User: The target is DnaC, the bacterial replicative helicase loader. Its sequence is: MRKQNTMTRLAGFPVVKTLDEFNYDFAKGVKRSQVEELAGLGFVERHENVVLVGPSGVGKTHLAMALGYKATQAGIKTRFTTAADLMLALTTAHTQNNLKAVMHRAIKAYRLLIIDEIGYLPMNREQANLFFQVIAALYERSSLIVTSNLPFGQWDTTFAQDTTLTAALLDRLLHHAHIVPIAGESYRLKHQRQAGMMRGSDVAEMG

The starting design is a 76-residue minibinder: MFEEIYKKYKKKLSGKDRDALENAYITFAQSLSSSSKPSLLRVLRILERVVLKQVKPKNKELIKDFFRELKEEVKR

Where does it sit?

Advisor: Its second and third helices cover a largely nonpolar patch around target F152, L174 and I179, and it also meets the target's C-terminal tail. All structures and binding effects here are computed, and would need experiments to confirm them.

User: What comes of changing the binder's S to H at position 31 and S to Y at 34?

Advisor: S31, in helix 2, hydrogen-bonds to the backbone of target G153, and loop residue S34 to target Q154. The variant ranks far worse than the baseline, the best design so far. No reliable pose emerges, so crowding by the rings is only a guess.

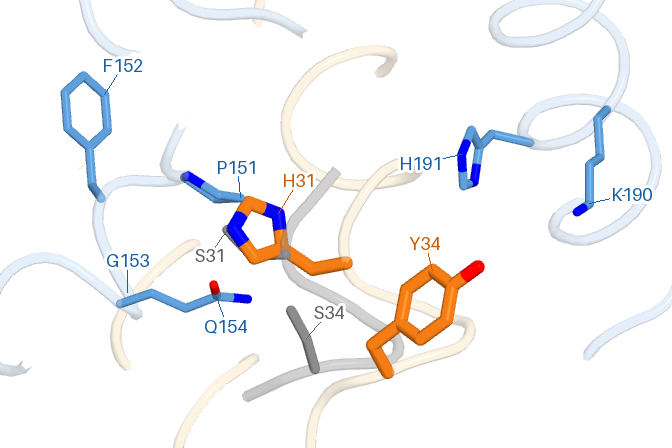
S to H at 31 and S to Y at 34 near target G153 and Q154, with old side chains gray, new ones orange and target residues blue. The close-ups each come from a single predicted structure, whose polar contacts are dashed; the discussion ignores those that don't recur across predictions.

User: And T to N at position 27, with E to D at 73?

Advisor: T27, in helix 2, rests against target F152 and I179; E73, in helix 4, hydrogen-bonds to target G200. The pair is predicted to be very damaging. N27 bonds to the F152 backbone but leaves I179, and D73 keeps only its backbone link. Either loss could matter.

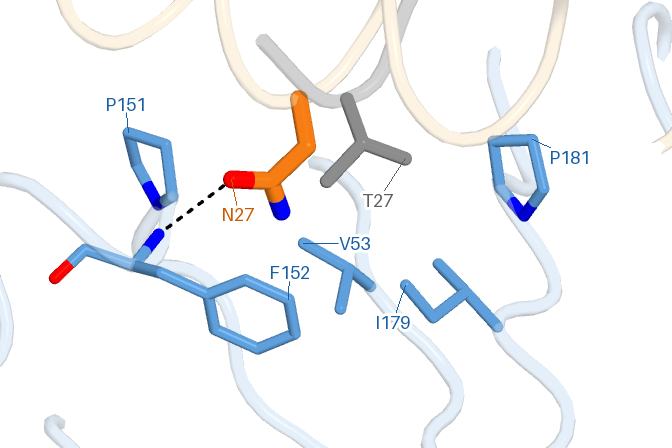
T to N at 27, near target F152 and I179.

User: What about N to K at position 23 and E to Q at 73?

Advisor: N23, in helix 2, hydrogen-bonds to target Q34, while E73 holds target G200. This variant underperforms badly in silico. K23 touches Q34 without bonding and Q73 loses steady contact, suggesting that at least one of those links is useful.

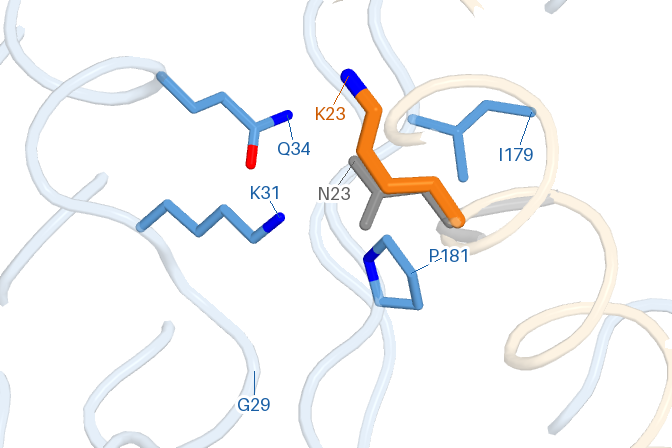
N to K at 23, near target Q34 and P181.

User: Y to V at position 25 and K to E at 37?

Advisor: Y25, in helix 2, grazes target A195; K37, in helix 3, lies along target V203 to E205, forming a salt bridge with E205. The result ranks worse. Neither replacement holds a contact, and the binder shifts, perhaps because E205 repels the new glutamate.

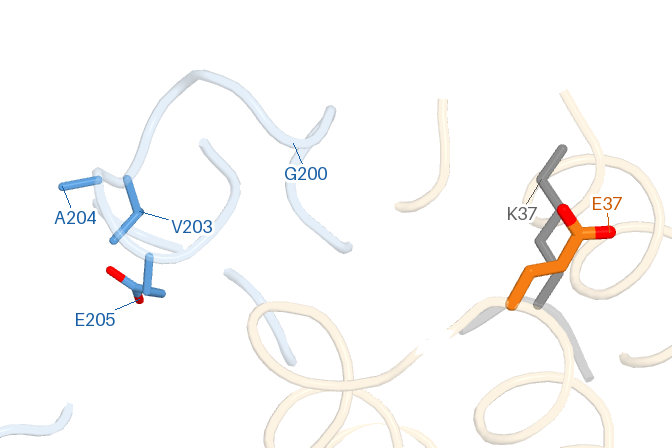
K to E at 37, near target V203 and E205.

User: How about K to R at position 16 and S to D at 31?

Advisor: K16, in helix 2, only brushes target E37, and S31 bonds to target G153. This variant ranks better and becomes the baseline. In a shifted pose, R16 forms a salt bridge with E37, while D31 touches target P151 and bonds to the F152 and G153 backbone. A carboxylate suits backbone NH groups, though either mutation could explain the gain.

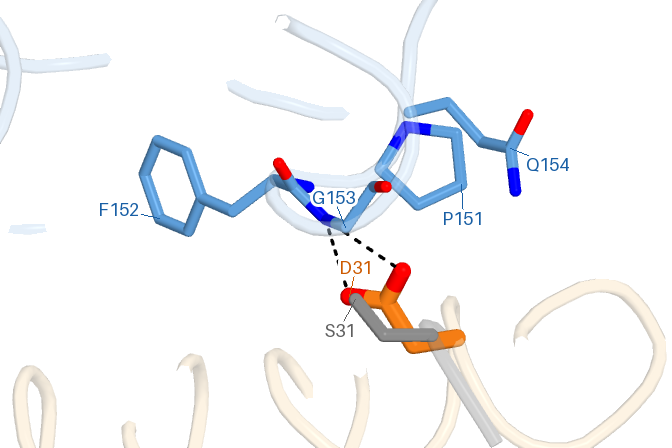
S to D at 31, near target P151, F152 and G153.

User: Then R to I at position 16 and D to L at 31?

Advisor: These replace the residues making that salt bridge and those backbone bonds. By the model, the variant is far less likely to bind. It has no dependable pose, plausibly because hydrocarbon side chains can supply neither interaction.

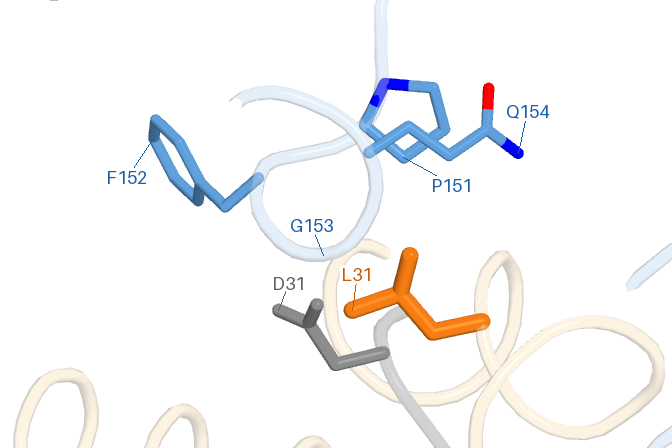
D to L at 31, near target F152 and G153.

User: And D to T at position 19, with D to A at 31?

Advisor: D19, in helix 2, lies against target K31; binder D31 engages target P151 to G153. The variant ranks far worse. The pose moves and both replacements make only glancing contact. Losing the backbone bonds probably hurts, though position 19 may contribute.

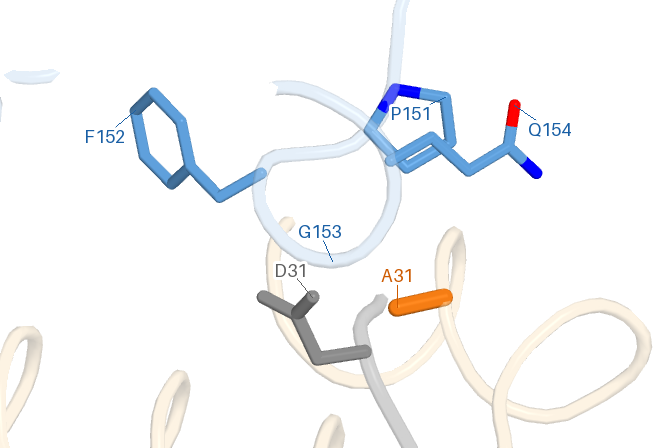
D to A at 31, near target P151 and G153.

User: What do Q to M at position 30 and S to K at 39 do?

Advisor: Q30, in helix 2, touches target P151 and V53, bonding to the latter's backbone; S39, in helix 3, skims target G153. The pair is predicted to be advantageous and is carried forward. The binder repositions, with M30 nestled among target V53, P151, P181 and Y187. K39 forms a salt bridge with target D156 and bonds to the G207 backbone. Nonpolar packing and charge pairing may both help.

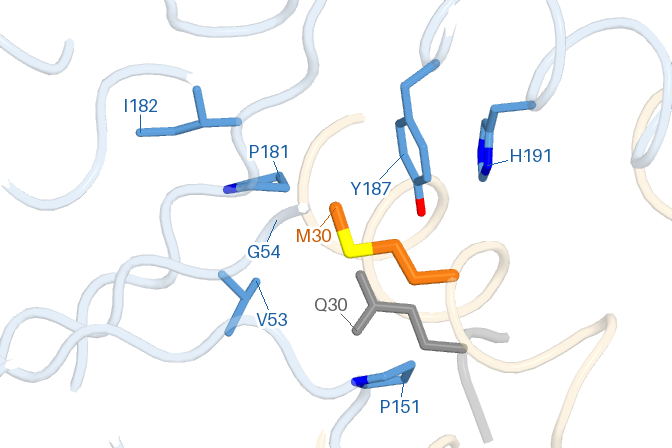
Q to M at 30, near target V53, P151, P181 and Y187.

User: M to E at position 1 and V to L at 50?

Advisor: The binder's M1 touches target M197 and R199, and V50, in helix 3, touches target I179. This variant underperforms in silico. L50 still meets I179, but the pose shifts and the binder's N-terminus loses tail contacts. The new charge or the extra bulk could be responsible.

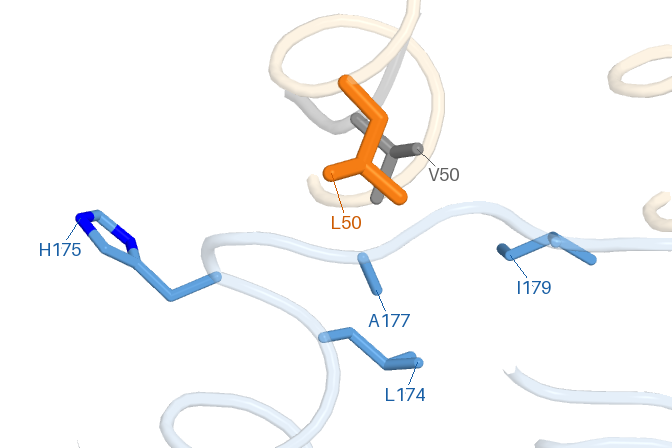
V to L at 50, near target L174 and I179.

User: What about E to R at position 22 and Q to F at 54?

Advisor: E22, in helix 2, forms a salt bridge with target K31; Q54, in helix 3, bonds to the backbone of target A177. Binding is less likely, by the model. In an altered pose, R22 bonds to the backbone of target G29 and F54 leans on target A177 and H178. These contacts apparently fail to compensate, and R22 puts a like charge beside K31.

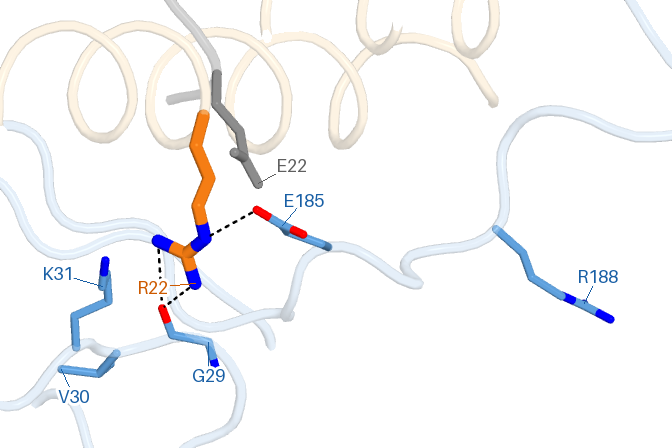
E to R at 22, near target G29 and K31.

User: And R to L at position 42, with I to L at 46?

Advisor: Both are in helix 3, where R42 has no stable partner in the baseline and I46 touches target L170 and L174. The variant outperforms the baseline in silico and replaces it. L42 meets target A167, and L46 reaches target L170, D171 and L174. Binder R45 gains a salt bridge with D171, and binder V50 reaches L174. Together the leucines seem to fit this mostly nonpolar face more closely.

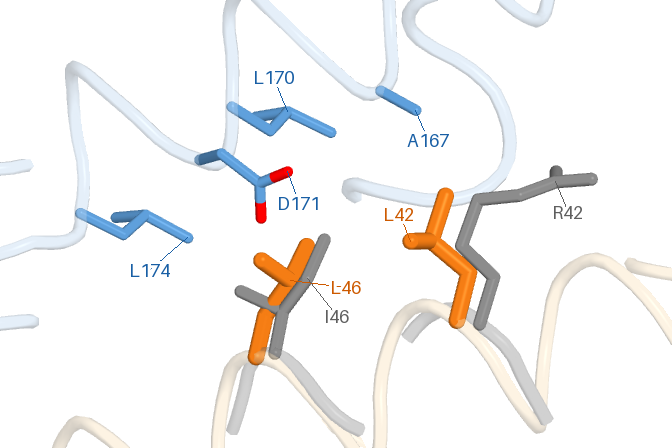
R to L at 42 and I to L at 46, near target A167, L170 and L174.

User: K to Q at position 39 and K to L at 53?

Advisor: K39 engages target D156 and G207, and K53, in helix 3, bonds to the backbone of target H175. The ranking is about level, so the baseline stays. Q39 hydrogen-bonds to target G153 and Q154, possibly offsetting the lost links, while L53 hardly reaches the target.

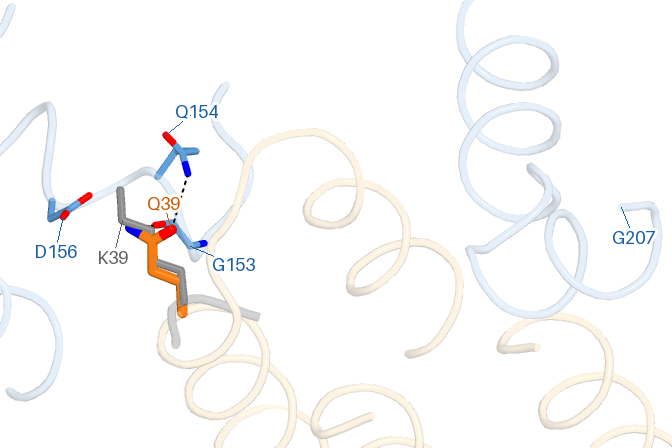
K to Q at 39, near target G153, Q154 and D156.

User: How about K to R at position 10 and S to P at 33?

Advisor: K10, in helix 1, has no lasting target contact, and loop residue S33 grazes target H191 and Q194. The mutations are predicted to be tolerated, without gain, and are not kept. R10 stays unengaged; P33 rests on H191, apparently adding little.

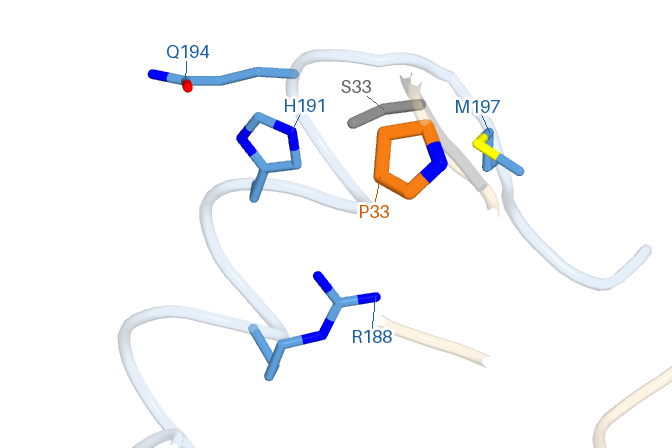
S to P at 33, near target H191 and Q194.

User: L to I at position 32 and V to I at 43?

Advisor: L32, in helix 2, touches target A195 and M198; V43, in helix 3, touches target F152. The variant ranks about the same, leaving the baseline in place. Both isoleucines keep those partners, consistent with their similar chemistry.

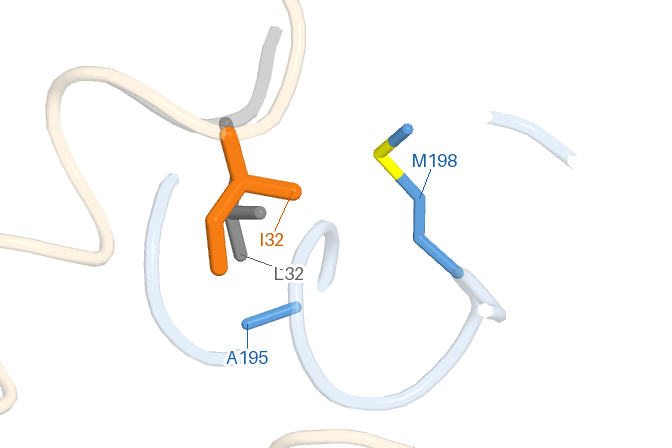
L to I at 32, near target A195 and M198.

User: What about F to E at position 2 and S to T at 34?

Advisor: F2, in helix 1, lies across target A195 and M198 to G200, while the S34 backbone bonds to target Q154. Performance in silico is essentially unchanged, and the baseline stands. T34 keeps its bond but E2 disengages, suggesting that these tail contacts are dispensable.

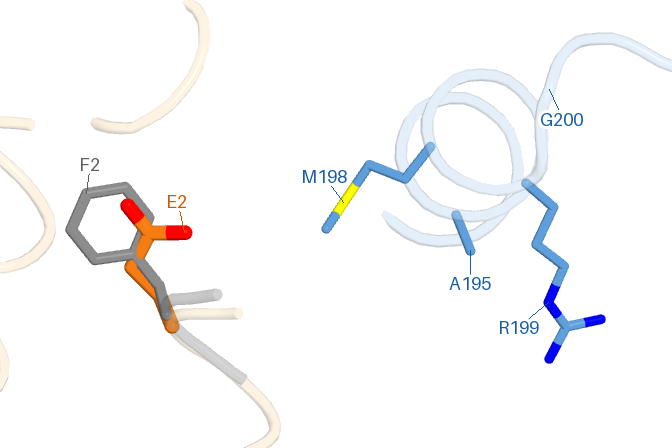
F to E at 2, near target M198 and R199.

User: And R to H at position 16, with S to L at 33?

Advisor: R16 pairs with target E37, and S33 brushes target H191 and Q194. By the model, the variant is about as likely to bind, so it is not adopted. H16 loses the salt bridge, while L33 lies against target H191, Q194 and M198. The effects may cancel, or both may be small.

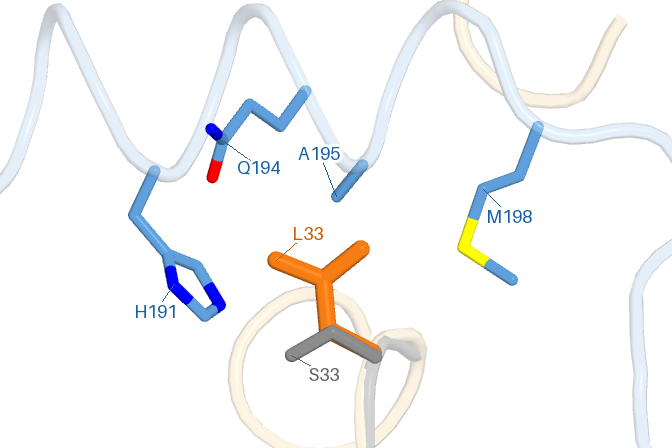
S to L at 33, near target H191, Q194 and M198.

User: Which design is best overall?

Advisor: The baseline carrying R16, M30, D31, K39, L42 and L46 ranks far better than the start, with a confidently predicted interface: MFEEIYKKYKKKLSGRDRDALENAYITFAMDLSSSSKPKLLLVLRLLERVVLKQVKPKNKELIKDFFRELKEEVKR

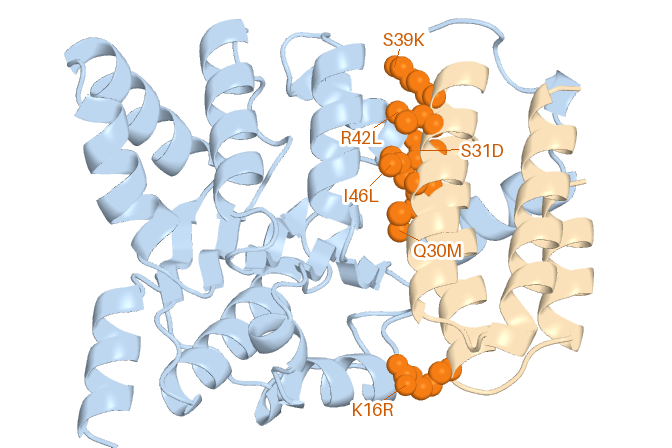
The final complex, with the target pale blue, the binder pale orange and side chains that differ from the start as orange spheres.

User: What does this target want from a binder?

Advisor: The predictions favor aspartate at binder position 31 against the backbone of target F152 and G153, methionine at 30 among target V53, P151, P181 and Y187, and leucines at 42 and 46 along target A167 to L174. Mutations come in pairs, so each individual role is an inference.

They also favor keeping binder E22 and K37 opposite target K31 and E205, along with binder N23, T27 and E73. Binder positions 2, 16, 33, 39 and 53 look more forgiving, and 32 and 43 accept isoleucine. The predictions argue against bulky or nonpolar residues at binder position 31, and against reversing the charge at 22 or 37.